# Fitting a minibinder to a Cyanovirin-N domain-containing protein

The binder covers a patch of strands and loops on its target, a Cyanovirin-N domain-containing protein from Arthrodermataceae. This surface mixes arginines and exposed backbone groups with nonpolar side chains.

Target sequence: MQFFTTLLLLVPFVLAAPGDDLGTRHTDFRCSSSSTLHLIEGECTTPTGALSINFLKDTVCDLHLTSDCSDSPDHRTLLKGCRNLMPGDEKYMALKCAAKA

Starting minibinder, 93 residues: QQDETTVKFSDGDYDITVTVTADEYEDKNGKTKYFWGAEVTQKPKNSDKPVTTTIQGILSEPVTEKGITVTVKYPDADSGEEKTITVTIKPNQ

Predicted complex (target, then binder):
């Protein structure tokens, strides 16, 4: 029984992922380059010079002028698929996103 | 899929590709905002090393079958002098 108990404890730790993969950030328009810069639900994430984001699902994002998401954000709802950032979006230092309910 | 239009032409020793993409988002008040972005690639005919410029702008209305014409301004790859092309964006089919 101890082995099964230890395995059960490990399974909850392995399954306790903090949030969903919401997509990838890209430094070109139209998500043309490959990217490993993921957006994770609930994470305060730096845009890293992104010009487009490929969303895996409909997403709501808070865009922040601080890098630690400590300010009052601008709010956007973004549809699944590749979305280009708009002019002036270079001012944002971080984004924090969640899947749209 | 984003609405996009690509225009290709020759300009001297360069092959020019202009791709314009229209997009949108919904703000905190549920209001839809519209904008466009363009990539201009100036590729020398005797080289595979292009110069790429990215330009963006605001749209006051969504793209419809009537099309929206945007003015794309980019610096010439050789001289740096501003060049202009107009592109009409229509919905994807």
């Amino acid at each position: 029984m101890q082995f099964f108990t230890t395995l059960l404890l490990l399974v909850p730790f392995v399954l306790a992922a903090p949030g969903d993969d919401l997509g990838t950030r890209h430094t070109d328009f139209r998500c043309s380059s490959s990217s490993t810069l993921h957006l994770i639900e609930g994470e305060c994430t730096t845009p890293t010079g992104a010009l487009s984001i490929n969303f895996l699902k409909d997403t709501v994002c808070d865009l922040h002028l601080t890098s630690d998401c400590s300010d009052s954000p601008d709010h956007r709802t973004l549809l699944k698929g590749c979305r280009n950032l708009m002019p002036g979006d270079e001012k944002y230092m971080a984004l924090k996103c969640a899947a749209k309910a | 899929q984003q609405d996009e239009t690509t225009v290709k032409f020759s300009d001297g020793d360069y092959d020019i590709t202009v791709t314009v993409t229209a997009d949108e988002y919904e703000d905190k008040n549920g209001k839809t905002k519209y904008f466009w972005g363009a990539e201009v690639t100036q590729k020398p005919k005797n080289s595979d090393k292009p110069v790429t410029t990215t330009i963006q702008g605001i749209l006051s209305e969504p793209v419809t079958e009537k099309g929206i014409t945007v003015t794309v301004k980019y610096p010439d790859a050789d001289s740096g002098e501003e060049k202009t092309i107009t592109v009409t964006i229509k919905p994807n089919q």

Each design is compared with the parent, meaning the best design so far. All structures and binding effects here come from computation rather than measurement.

## D23->L

Problem: D23, on the binder's second strand, forms a salt bridge with target R83, rests against it, and hydrogen-bonds to the target backbone at N84. Does D23->L help or hurt predicted binding?

Solution: It hurts greatly, and the parent stays. No reliable pose emerges. Leucine is similar in size but can make neither polar interaction, which may explain the loss.

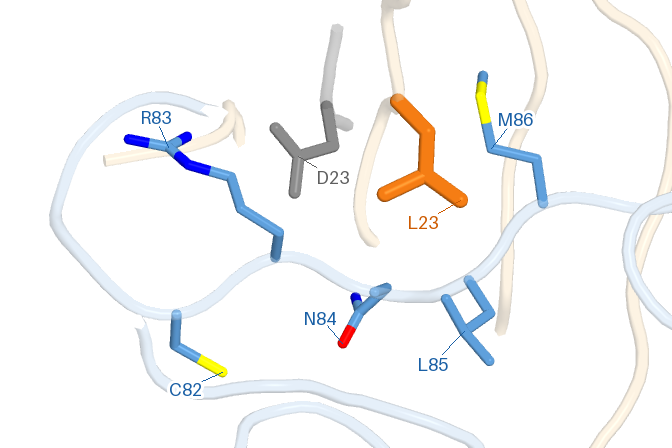
D23->L, with the old side chain gray, the new one orange, and target residues C82 through M86 blue. Throughout, dashed lines are the polar contacts of just the one model drawn; the description keeps to bonds found in a majority of the models.

## T54->S

Problem: T54, on the binder's fourth strand, lies against target F29. Can T54->S be regarded as beneficial for engaging the target?

Solution: No, it is predicted to be detrimental and is dropped. The binder's placement becomes uncertain. Serine lacks threonine's methyl group, which probably supplies useful contact with the aromatic ring.

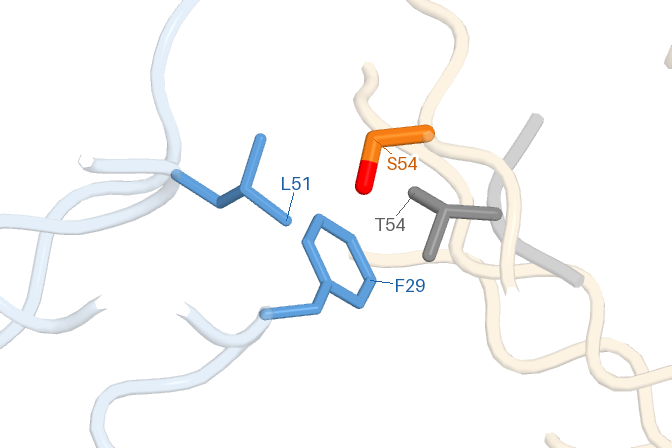
T54->S with target F29 and L51.

## Q56->R

Problem: Binder Q56, also on the fourth strand, touches target F29 and P87 and hydrogen-bonds to the backbone of target L85. Suppose someone swapped in arginine. Would that be an upgrade?

Solution: No, the prediction is more of a wash, so Q56 stays. Arginine keeps those contacts and adds packing and a backbone hydrogen bond at target M86, plus a salt bridge to target E90. Contacts lost by binder E26 and E39 may offset the gains.

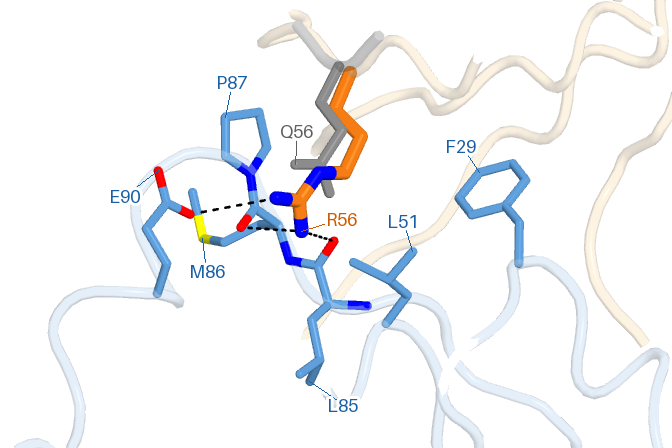
Q56->R with target F29, L85, M86, P87 and E90.

## Q56->W

Problem: Tryptophan replaces binder Q56, putting a large ring where glutamine meets target F29, P87 and the L85 backbone. Is Q56->W harmful or helpful?

Solution: Neither, according to the prediction, and the parent stands. The ring touches target F29, L85, M86 and P87, but the hydrogen bond disappears, and binder F35, E39 and I58 each lose a contact. The position seems to trade one set of interactions for another.

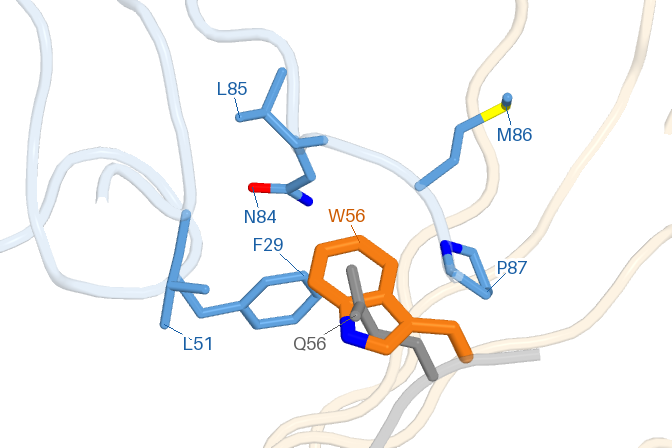
Q56->W with target F29 and N84 through P87.

## K28->H

Problem: K28, in a binder loop, leans on target H75, and their backbones share a hydrogen bond. Is the K28->H variant a stronger binder than the parent?

Solution: No, it is predicted to be weaker and is set aside. There is no trustworthy pose to inspect, but lysine's long, flexible chain may fit beside target H75 better than a ring does.

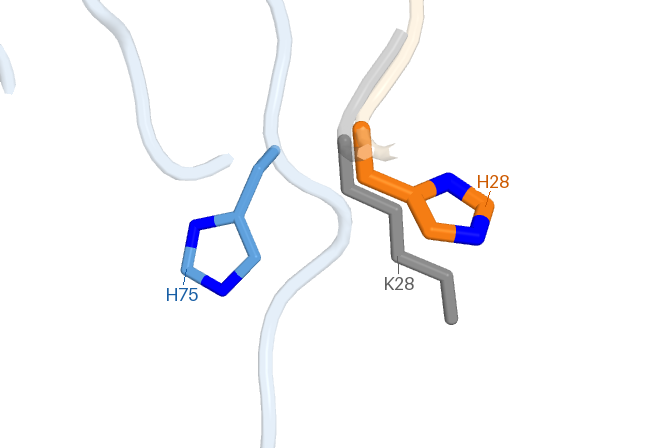
K28->H with target H75.

## T19->I

Problem: T19, on the binder's second strand, sits against target R30. Does T19->I help or hurt?

Solution: It helps predicted binding, and this design becomes the parent. Isoleucine touches the same target residue. Arginine has a hydrocarbon stem beneath its charged tip, and a larger nonpolar neighbor plausibly covers that stem better.

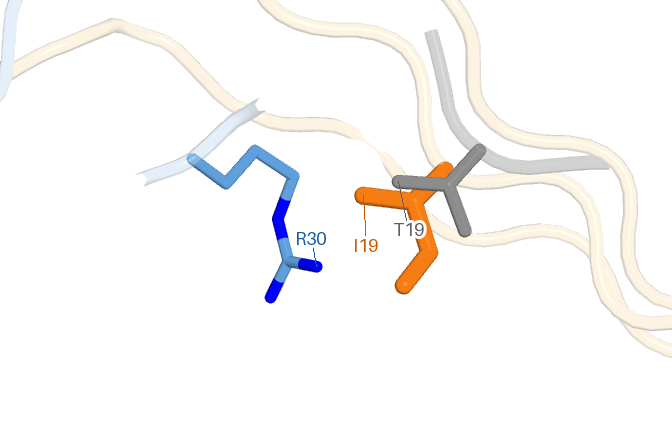
T19->I with target R30.

## K28->N

Problem: In the new parent, binder loop residue K28 simply rests on target H75. Can K28->N be regarded as beneficial?

Solution: No, its computed effect is detrimental, so lysine remains. Asparagine still touches target H75 and adds two hydrogen bonds to its backbone. These contacts do not explain the decline, although asparagine, like histidine, lacks lysine's reach and full positive charge.

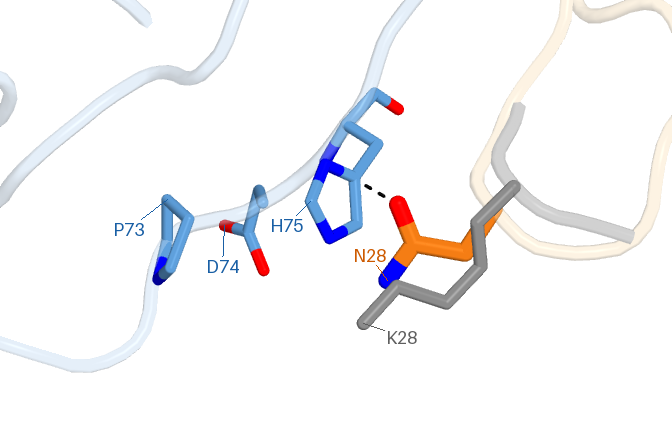
K28->N with target P73, D74 and H75.

## D23->G

Problem: Binder D23 still pairs with target R83 and bonds to the backbone of target N84. Suppose glycine took its place, removing the side chain. Would that be an upgrade for binding?

Solution: No, it is a large predicted downgrade and is discarded. The binder cannot be placed confidently. Glycine may loosen the strand, but leucine also fared badly, which suggests that aspartate's polar contacts matter.

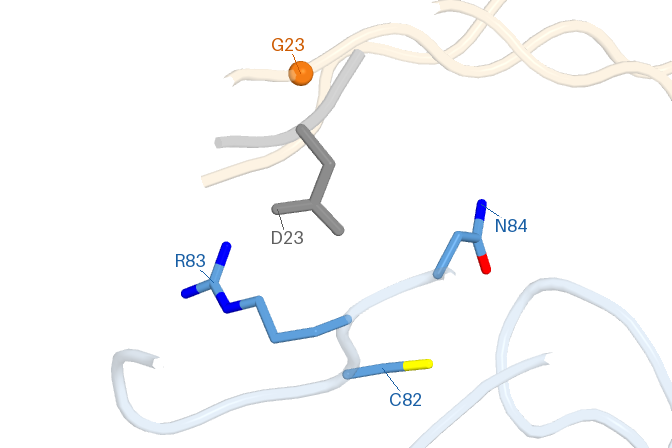
D23->G with target C82, R83 and N84.

## E39->Y

Problem: E39, on the binder's third strand, forms a salt bridge with target R30, touches target F29 and hydrogen-bonds to its backbone. Is E39->Y harmful or helpful?

Solution: Harmful, as modelled, so E39 stays. Tyrosine retains only the packing against target F29, and the binder shifts. Binder Q2, E4 and T54 gain contacts while I19 and D23 lose some. The missing charge and added bulk probably disturb the fit around target R30.

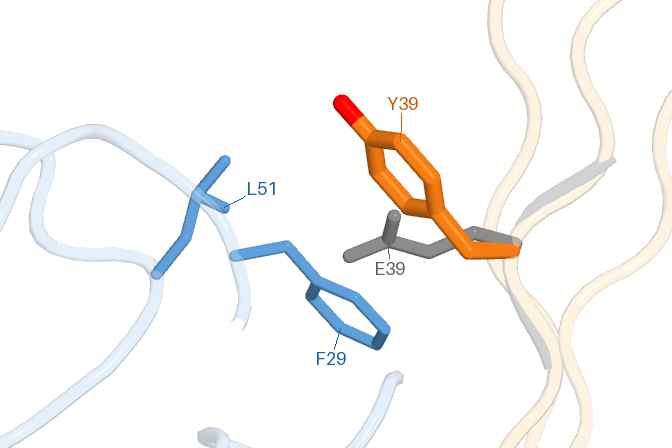
E39->Y with target F29 and L51, the old binder overlaid on the new pose.

## E26->N

Problem: E26, on the binder's second strand, makes a backbone-to-backbone hydrogen bond with target T77. Does the E26->N variant bind more strongly than the parent?

Solution: No, it is expected to bind more weakly and is not kept. The hydrogen bond survives, leaving the loss unexplained by contacts. Glutamate's negative charge may suit this arginine-rich surface.

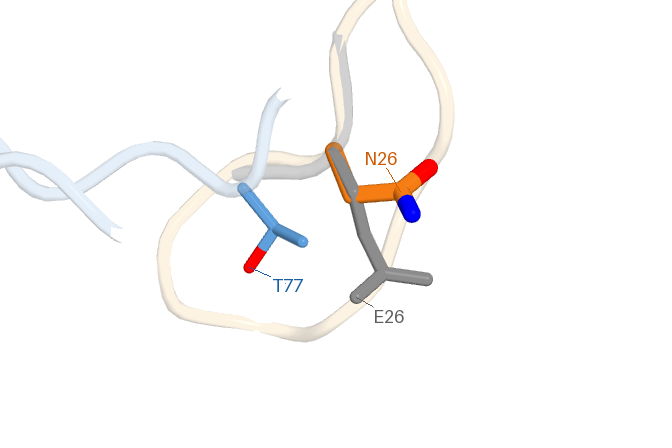
E26->N with target T77.

## I19->D

Problem: Binder I19 offers target R30 a nonpolar surface on the second strand. Does I19->D, which introduces a negative charge, help or hurt?

Solution: It hurts in the prediction, and I19 is retained. Aspartate keeps the contact and adds a salt bridge to target R30, while binder Y25 loses touch with target L78. With isoleucine outperforming both threonine and aspartate, nonpolar packing seems more valuable here than polar pairing.

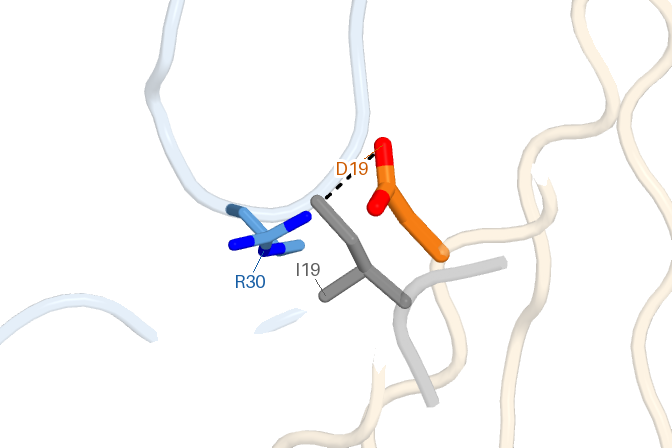
I19->D with target R30.

## G37->S

Problem: G37, on the binder's third strand, only grazes target F29. Can G37->S be considered beneficial for engaging the target?

Solution: Yes, it is predicted to be beneficial and joins T19->I in the parent. Serine presses against target F29 and hydrogen-bonds to target N84, though binder E39 loses its bond to the target backbone. The small side chain likely fills a gap, and it may also steady the strand.

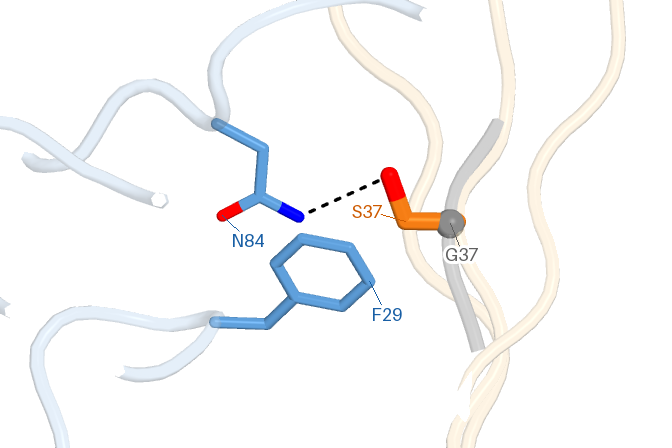
G37->S with target F29 and N84.

## T54->W

Problem: Binder T54 contacts target F29 from the fourth strand. Suppose someone swapped in the much larger tryptophan. Would that be an upgrade?

Solution: No, it is a computed downgrade, and threonine stays. Tryptophan reaches target L51 as well as F29, and binder S37 gains packing against target N84. The extra contacts do not account for the result. Since serine also lost ground, threonine's size and strand-favoring branched shape may be what fits.

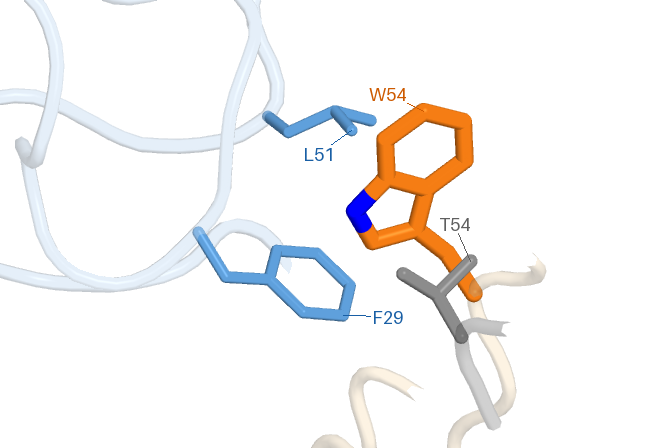
T54->W with target F29 and L51.

## F35->I

Problem: F35, on the binder's third strand, spreads across target N84, L85, M86 and P87. Is F35->I harmful or helpful?

Solution: Very harmful, the prediction suggests, so the parent is unchanged. No dependable pose is found. Isoleucine is also nonpolar, but it probably cannot cover this stretch as a broad, flat ring does.

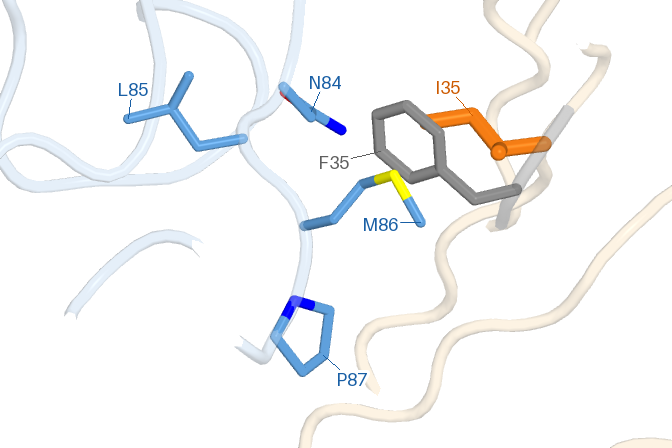
F35->I with target N84 through P87.

## Y25->F

Problem: Y25, on the binder's second strand, nestles among target R76, L78 and M86. Is the Y25->F variant, which lacks the hydroxyl, a stronger binder than the parent?

Solution: Yes, it is predicted to be stronger and becomes the parent. The ring keeps the same neighbors. Binder D23 gains packing against target N84 but loses its salt bridge to target R83, and binder E26 loses packing against target T77. This partly nonpolar site may prefer a ring with no hydroxyl to strip of water.

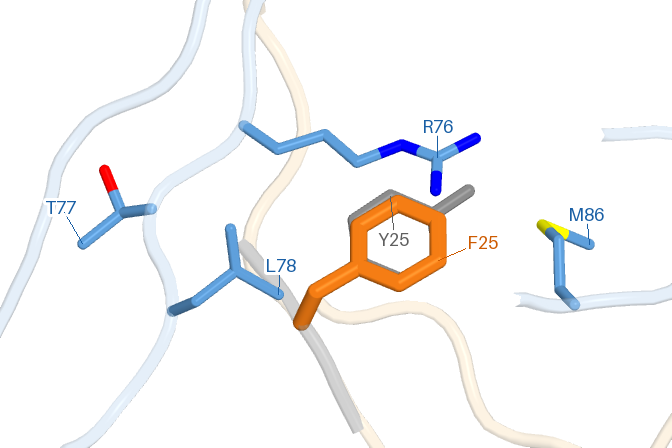
Y25->F with target R76, T77, L78 and M86.

## Q1->E

Problem: Q1, in the loop at the binder's amino terminus, has no lasting contact with the target. Does Q1->E help or hurt predicted binding?

Solution: Neither, and Q1 stays. Glutamate only brushes target R83, probably too loosely for the charge to matter.

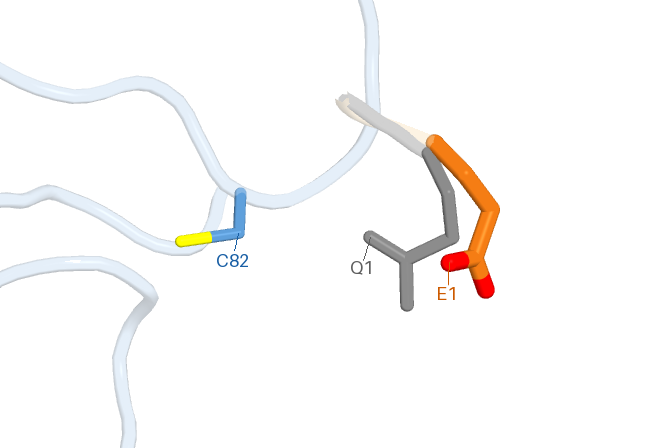
Q1->E with target C82.

## What this target wants from a binder

The best design carries T19->I + Y25->F + G37->S. It is predicted to bind far better than the starting design, with a confidently modelled interface.

Final sequence: QQDETTVKFSDGDYDITVIVTADEFEDKNGKTKYFWSAEVTQKPKNSDKPVTTTIQGILSEPVTEKGITVTVKYPDADSGEEKTITVTIKPNQ

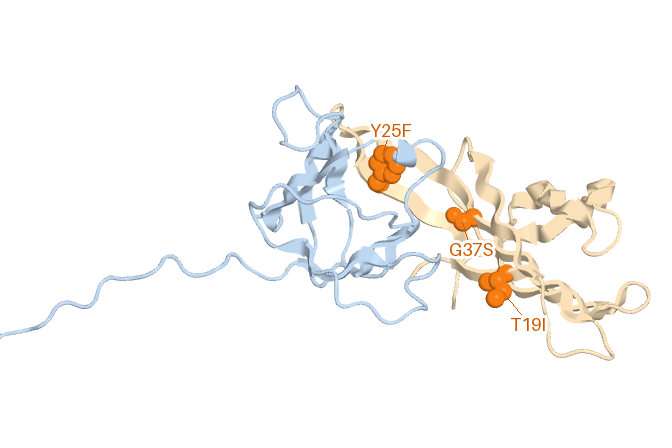
The final complex, with the target pale blue, the binder pale orange, and the side chains changed from the start as orange spheres.

The predictions depend most on binder D23 and F35, among the positions tested. They favor a flat aromatic ring at 35, across target N84 through P87, and aspartate at 23, beside target R83 and N84. The aspartate's hydrogen bond to the target backbone may matter more than its salt bridge, which the best design lacks.

Around target F29 and R30, the predictions favor a binder with nonpolar isoleucine at 19, a small hydrogen-bonding serine at 37, acidic glutamate at 39 and compact threonine at 54. Along target H75 through L78, they favor phenylalanine at binder position 25, glutamate at 26 and lysine at 28. Binder positions 1 and 56 tolerate the mutations tried without benefiting.

The predictions argue against removing the binder's acid at 23 or ring at 35, placing bulky aromatics at 39 or 54, and shortening 26, 28 or 54. An added salt bridge or hydrogen bond does not guarantee a gain. Here the computed improvements come from modest changes to side chains or small gaps already facing the target.